# Shaping a nanobody against a ribbon-helix-helix protein

The starting design was a 124-residue nanobody, modelled against a mostly helical surface of a ribbon-helix-helix domain-containing protein from an Azospirillum species.

Target sequence: MHTGITDLPAPVDTTIRNVTIRGMRTSMRLENEYWDALDEASEKLGTTWGELLNRICTAAQQHHPDLSYSRAVRVWAVRWFRDQVADAERRARRRAAAQ

Starting binder sequence: QVQLQESGGGLVQAGDSLRLSCAASGRFLFIYAMGWFRQAPGKEREFVAGIDPILESTHYADFVKGRFTISRDNVKNTVYLQMNSLKPEDTAVYYCAAGGPGLITGGADRVDYWGQGTQVTVSS

The predicted pose of the binder on its target:
């Protein structure tokens, strides 16, 4: 059965947050950089990190039922921030052209 | 890695309605915003409408606001564009697009995958 794993030390630089996904209470451990990414993205999107995480995981399950929630969140976070960089670069090019 | 297939184009009269569909296949579809662009001959592709798969927010170009509606079925991995009150100036090849969230604000340079396009022709 379970539980020898619960006695292991937490991986370095990770945090557990409690979340509700598709109406079910659960928990998720992510590296702190990913939590920081979700906090920033949710703020920019005008929502909470918990609601954002629930929406990501719900959409992922609809498309890929076998994909783990934490993997879905990490993939989403990387894509989100790559697009933020592209957006910032586009704005910089427009500013330069106006001069 | 993502394939997009449009359908529903055709020849219609001014004032008619038409519904475009875009079936998506591939991996990690949930990370892609999706949308529609159009291109008339000799012109650049221009943004028509976009939808975010996570927040389901929608955005429309000014020229189509009020006449077109974008929607999405995540189970079928399909995006729709309902086009009402069509005008001859809506004549173009319509392309389905998938890309980063920034494509929703009209950035064609944010598109990772394009469909092959479907012709919409609106006669007077």
């Amino acid at each position: 059965m379970h539980t020898g794993i619960t006695d292991l030390p937490a991986p370095v630089d990770t945090t557990i947050r409690n979340v509700t996904i598709r109406g079910m209470r659960t928990s998720m451990r992510l590296e702190n950089e990913y939590w920081d990414a979700l906090d920033e993205a949710s703020e920019k999107l005008g929502t909470t990190w918990g609601e954002l995480l629930n929406r990501i995981c719900t959409a992922a399950q609809q498309h890929h039922p076998d994909l783990s929630y934490s993997r879905a969140v990490r993939v989403w976070a990387v894509r989100w921030f790559r697009d933020q960089v592209a957006d910032a670069e586009r704005r910089a090019r427009r500013r330069a052209a106006a001069q | 890695q993502v394939q997009l297939q449009e359908s529903g184009g055709g020849l219609v009269q001014a004032g008619d309605s038409l519904r475009l569909s875009c079936a998506a296949s591939g991996r990690f579809l949930f990370i892609y915003a999706m949308g529609w662009f159009r291109q008339a001959p000799g012109k650049e592709r221009e943004f028509v409408a976009g939808i975010d798969p996570i927040l389901e927010s929608t955005h429309y170009a000014d020229f189509v606001k009020g006449r077109f509606t974008i929607s999405r079925d995540n189970v079928k991995n399909t995006v729709y564009l309902q086009m009402n009150s069509l005008k001859p100036e809506d004549t173009a090849v319509y392309y389905c697009a998938a890309g980063g969230p920034g494509l929703i604000t009209g950035g064609a340079d944010r598109v990772d995958y394009w469909g092959q396009g479907t012709q919409v022709t609106v006669s007077s």

Structures and outcomes alike were computed: a prediction, not an assay, settled each comparison. Numbering is sequential along each chain and follows no antibody scheme.

In the binder's CDR1, F28, L29, F30 and I31 covered a patch formed by target A59, A60, H63, H64, L67, A72, V75, W76 and R79. In CDR2, I54 lay against target R55, I56 and W76, and L55 met target L45. Framework residues N74 and N77 hydrogen-bonded to target Q62 and H63, respectively. CDR3 supplied salt bridges, pairing D109 with target R90 and R93, R110 with target D87, and D112 with target R79.

Each trial made one or more swaps in the best design so far, called the reference.

## 1. G99V

Binder G99, in CDR3, only grazed target R79. With G99V, predicted binding dropped.

The valine found no stable partner, although binder N74 and P101 gained contacts elsewhere. The contacts did not explain the loss; the loop may have needed glycine's backbone freedom.

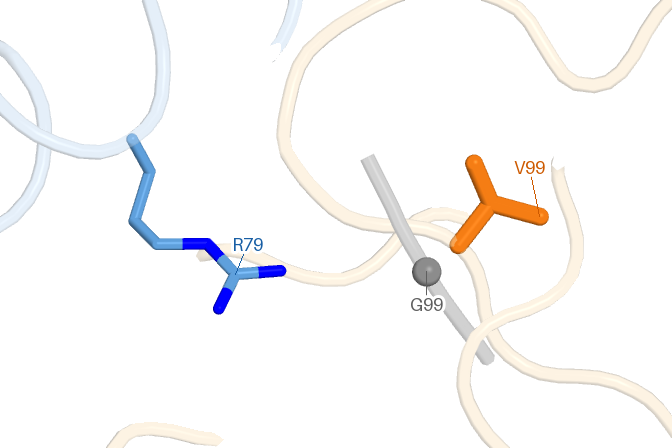
G99V near target R79, with the old side chain in gray, the new one in orange and the target's residues in blue. These views use one predicted model apiece and draw its polar contacts as dashes; the text counts only contacts that most of the models share.

## 2. F30W

Binder F30 sat among target A59, A60, H64, L67 and A72. Per the model, binding after F30W moved downward from the reference.

Tryptophan reached target I56, H63 and W76 but left L67. Its binder neighbors also suffered, F28 losing target L67 and L29 losing target H63. The larger ring system probably displaced the surrounding loop.

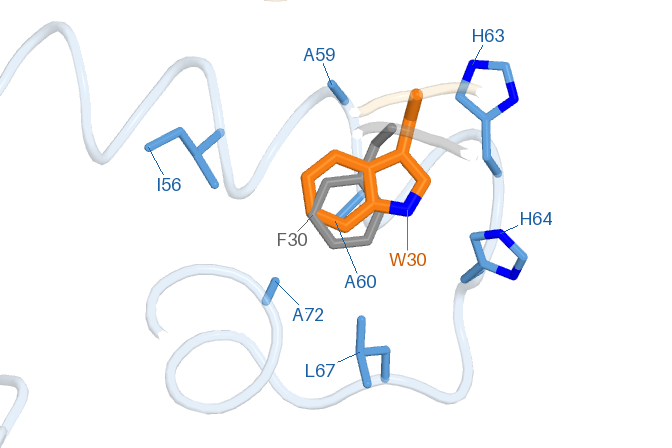
F30W among target I56, A59, A60, H63, H64, L67 and A72.

## 3. F30D/D109N

F30D put an acid in place of the binder ring lying between target A59, L67 and A72, while D109N neutralized the partner of target R90 and R93. Together they presumably made the binder far inferior to the reference at binding the target.

No reliable pose emerged. Burying a charge among nonpolar groups and giving up salt bridges could each have been costly, but their effects could not be separated.

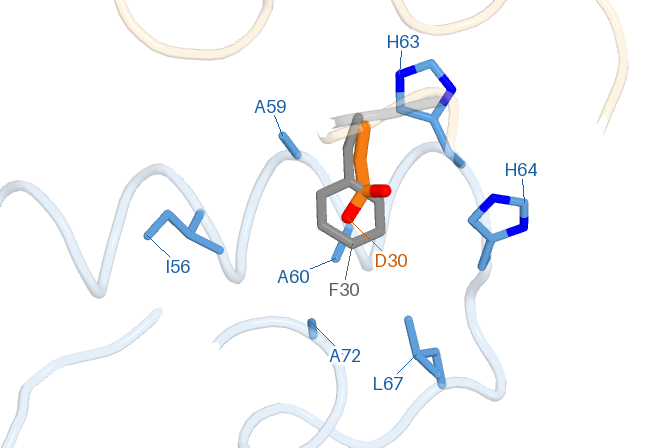
F30D laid onto the earlier design's pose, with target residues including A59, A60, L67 and A72.

## 4. R27Q

Binder R27, in CDR1, made only glancing contact with target H64. When R27Q was tried, binding held steady, per the model.

Glutamine brushed the same histidine just as lightly, suggesting that the positive charge had contributed little. The reference stayed unchanged.

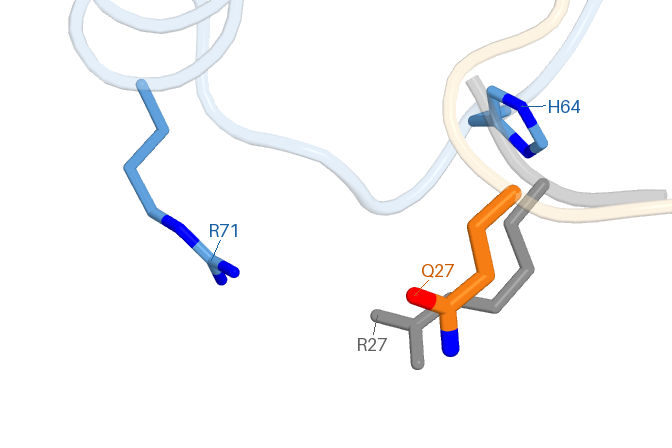
R27Q beside target H64 and R71.

## 5. R27T

R27T replaced the same binder arginine, at the fringe of target H64, with a short, branched residue. Modelled binding moved neither up nor down.

Threonine also scarcely met the histidine. With such different side chains faring alike, this position appeared peripheral, and R27 was retained.

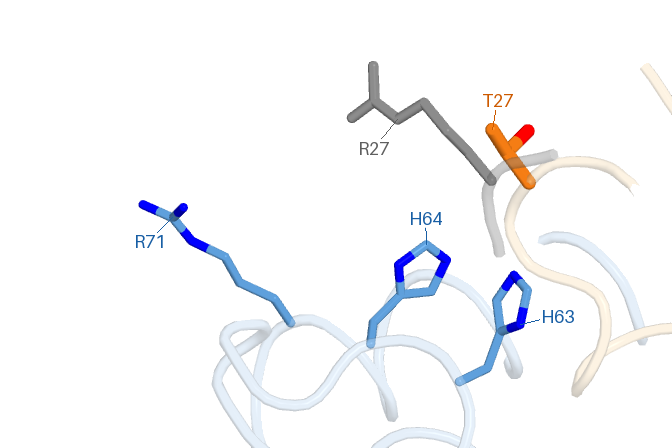
R27T beside target H63, H64 and R71.

## 6. L55G

Binder L55, in CDR2, rested against target L45. L55G removed that side chain, leaving a design predicted to bind far more weakly than the reference.

The variant could not be placed with confidence. Glycine probably gave up an important hydrophobic contact and may also have loosened the loop.

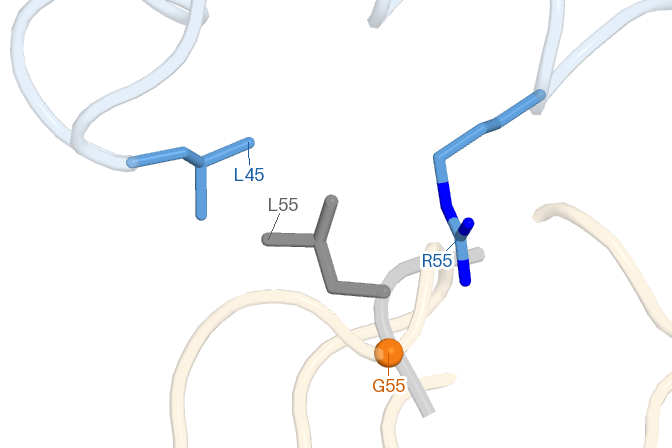
L55G with target L45 and R55.

## 7. G26N/I31W

Binder G26 skimmed target H64, while binder I31 nestled against target V75, W76 and R79. With G26N/I31W, computed binding dropped steeply.

There was no dependable pose to inspect. Tryptophan may have been too bulky for the isoleucine's space, or asparagine may have altered the start of CDR1. Neither swap was tested alone.

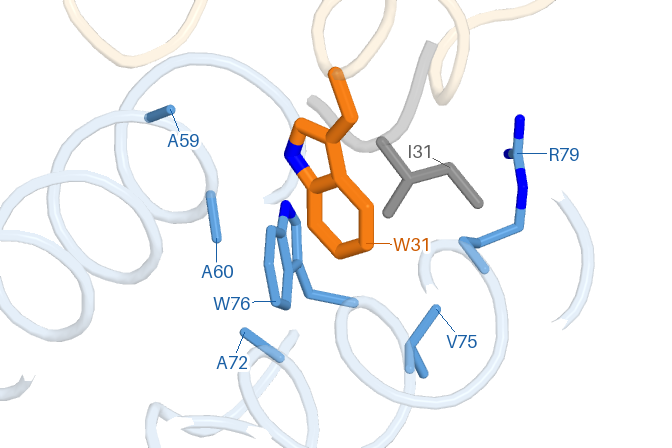
I31W with target A59, A60, A72, V75, W76 and R79.

## 8. I31E

I31E changed only the binder isoleucine lying on target V75, W76 and R79. Per the model, binding moved sharply downward relative to the reference.

The pose was again uncertain. Glutamate could in principle pair with target R79, but the neighboring valine and tryptophan offer a charge little support. The site seemed to suit a moderately sized nonpolar residue.

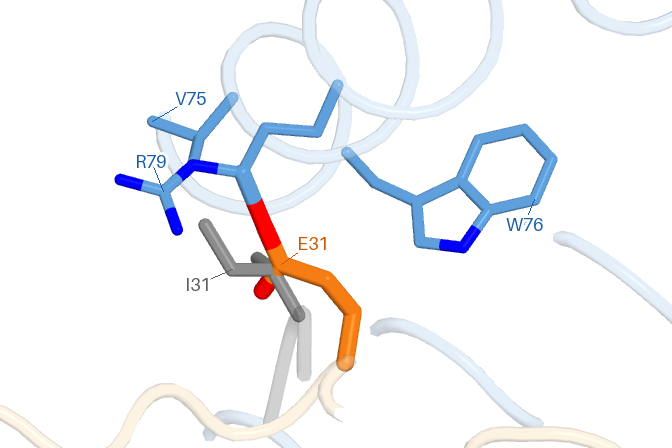
I31E facing target V75, W76 and R79.

## 9. F28L/G100K

Binder F28 leaned on target L67 and V75 and made a backbone hydrogen bond to H64; binder G100 hardly reached target R79 and D83. In binding terms, F28L/G100K presumably made the design inferior to the reference.

L28 kept only a faint touch on target V75, while K100 settled against target D83. Losing the aromatic ring's contacts was a plausible cause, though the lysine could also have strained CDR3.

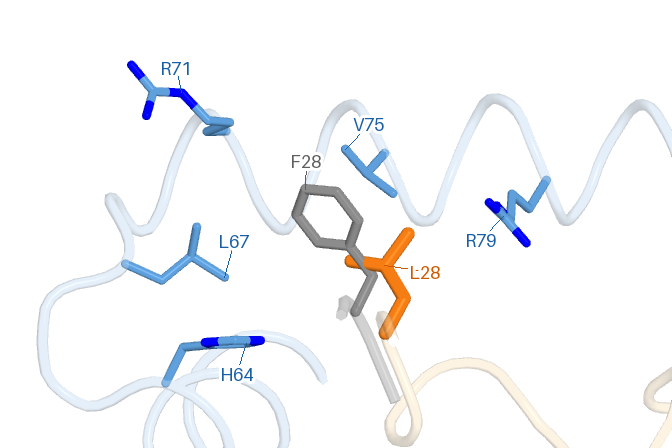
F28L with target H64, L67, R71, V75 and R79.

## 10. F28Y/D112E

F28Y added a hydroxyl to the binder ring resting on target L67 and V75, and D112E lengthened the acid paired with target R79. Binding rose, per the model, and both swaps entered the reference.

Y28 preserved the ring's packing and the backbone hydrogen bond to target H64, and E112 preserved the salt bridge. Binder N74 gained packing and a hydrogen bond with target H63, while binder I31 lost target W76. Binder R110 traded a like-charge neighbor, target R90, for another, R79. A subtle reseating may have helped, but neither swap could be credited alone.

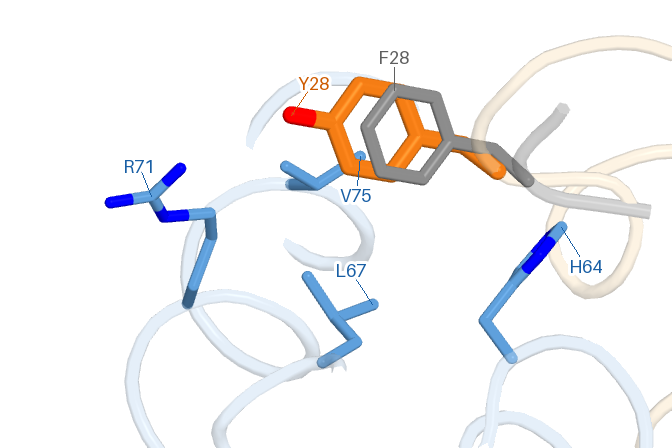
F28Y with target H64, L67, R71 and V75.

## 11. L29T

In the new reference, binder L29 lay across target H63 and H64, with a backbone hydrogen bond to the latter. After L29T, predicted binding moved downward.

Threonine kept that bond and added one to target H63, but no longer packed against either histidine. The new polar contact apparently did not repay the lost nonpolar surface.

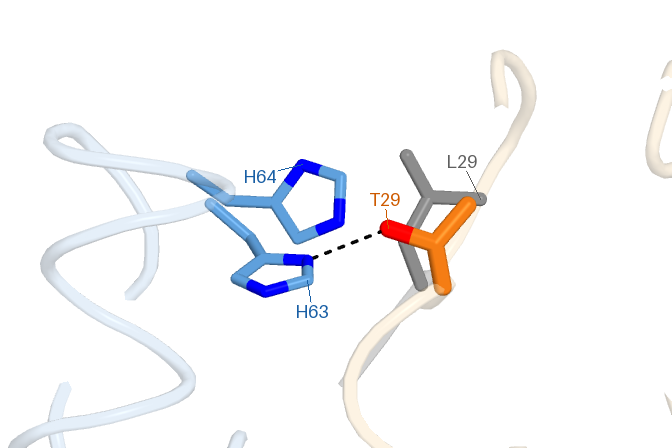
L29T beside target H63 and H64.

## 12. E112Q

Binder E112 formed a salt bridge with target R79. E112Q, which removed the charge while keeping nearly the same shape, presumably made the binder far inferior to the reference in affinity.

Glutamine barely reached the arginine. Binder R110 also lost a salt bridge to target D83, and binder L29 its backbone hydrogen bond to target H64, although I31 and P101 gained packing on target tryptophans. The charge pair probably helped position the wider interface.

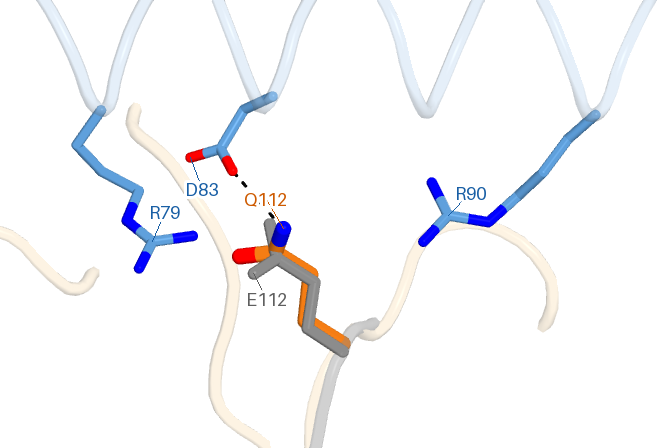
E112Q with target R79, D83 and R90, the old binder laid onto the new pose.

## 13. F30Y

Binder F30 was now surrounded by target A59, A60, H64, L67, A72 and V75. When F30Y was tried, modelled binding rose, and the swap was carried forward.

Tyrosine left target V75, reached I56 and W76, and hydrogen-bonded to the backbone of A72. Binder I31 regained target W76, and the binder's own V75 met target Q62. Tryptophan had also reached target I56 and W76, so reach alone was an unlikely explanation. More probably, tyrosine gained by anchoring its hydroxyl while remaining slim enough to spare its neighbors.

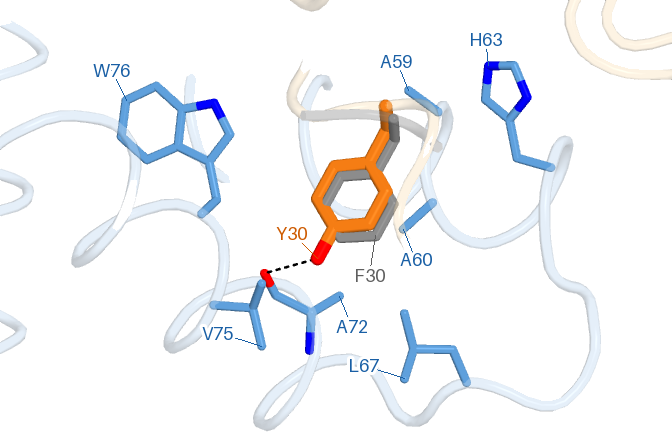
F30Y among target A59, A60, H63, L67, A72, V75 and W76.

## 14. Y32R

Binder Y32 lay against target R79 in this reference. Per the model, Y32R moved binding downward.

The packing gave way to two positive charges close together. Repulsion and the loss of the ring likely outweighed a contact gained between binder I31 and target V75.

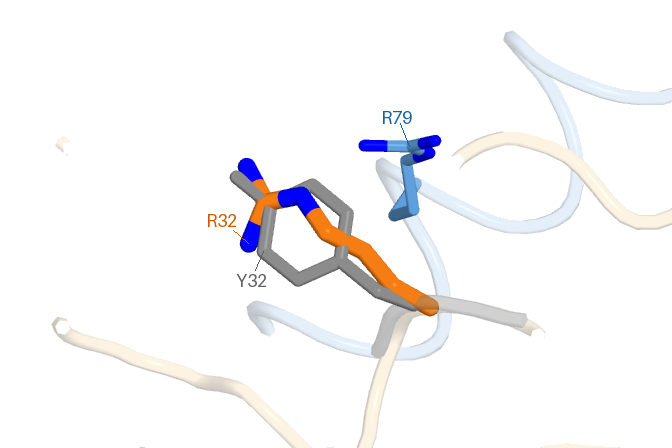
Y32R next to target R79.

## 15. L55F

Binder L55 still rested on target L45. L55F presumably made the design superior to the reference at binding the target, and it became the new reference.

Phenylalanine kept target L45 and extended to target L52 and R55. Read alongside the glycine result, this suggested that the site rewarded hydrophobic surface and had room for more than leucine supplied.

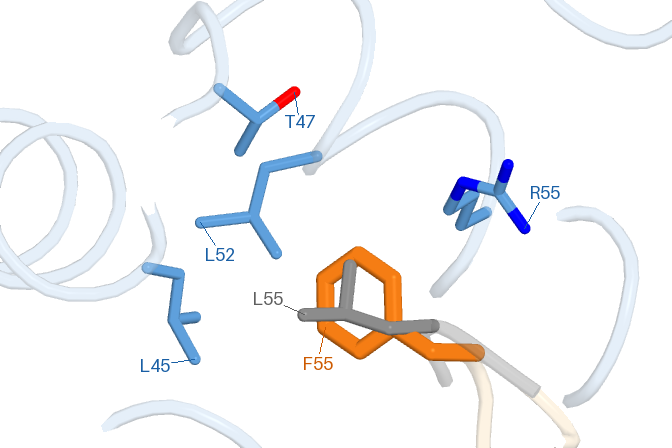
L55F with target L45, T47, L52 and R55.

## 16. L29P

Binder L29 covered target H63 and H64 and made a backbone hydrogen bond to H64. With L29P, binding dropped sharply, per the model.

Proline retained only the packing on target H63, and binder N74 lost its hydrogen bonds to target Q62 and H63 along with its packing on H63. Proline restricts the backbone and lacks an amide hydrogen, so it probably reshaped CDR1 and disturbed the framework contacts nearby.

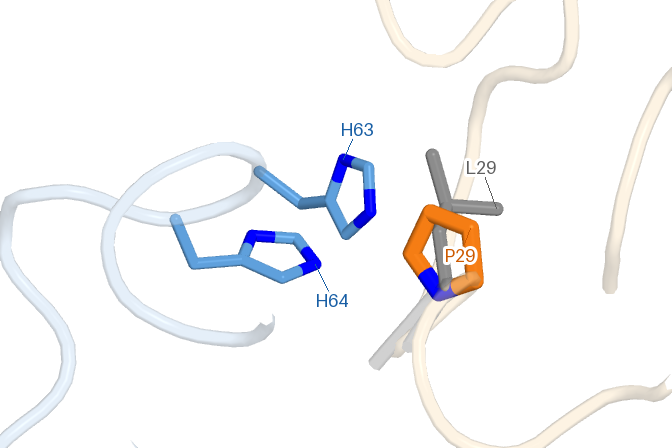
L29P beside target H63 and H64.

## The resulting design and the target's preferences

The best design came from trial 15 and carried F28Y/F30Y/L55F/D112E. It was predicted to bind far better than the start, with a confidently modelled interface.

Final binder sequence: QVQLQESGGGLVQAGDSLRLSCAASGRYLYIYAMGWFRQAPGKEREFVAGIDPIFESTHYADFVKGRFTISRDNVKNTVYLQMNSLKPEDTAVYYCAAGGPGLITGGADRVEYWGQGTQVTVSS

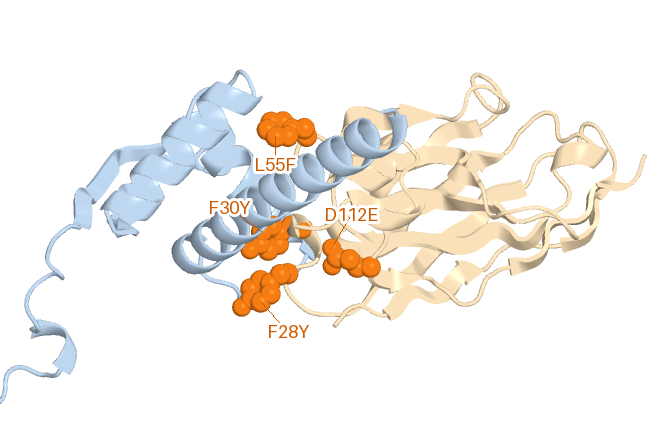
The whole final complex, with the target in pale blue, the binder in pale orange and the side chains that differ from the start as orange spheres.

The predictions favored a closely fitted, largely nonpolar CDR1. At binder position 30 they preferred tyrosine, which joined ring packing to a hydrogen bond with the backbone of target A72. They favored leucine at 29, over target H63 and H64, and isoleucine at 31, against target V75, W76 and R79. An aromatic ring at 28 also seemed suitable, though that evidence came only from paired swaps. Position 27 tolerated both replacements tried.

In CDR2, they favored phenylalanine at binder position 55, spanning target L45, L52 and R55. Around target R79, they favored an acid at binder position 112 and tyrosine over arginine at 32. The final interface also included salt bridges from binder D109 to target R90 and R93 and from binder R110 to target D83 and D87, packing by binder I54, and hydrogen bonds from framework N74 and N77. None of these was tested individually.

By the same predictions, the binder changes to avoid were tryptophan at 30, an acid at 31 and probably at 30, threonine or proline at 29, glycine at 55 and valine at 99. Near target R79, they disfavored both adding a positive charge at binder position 32 and removing the negative one at 112.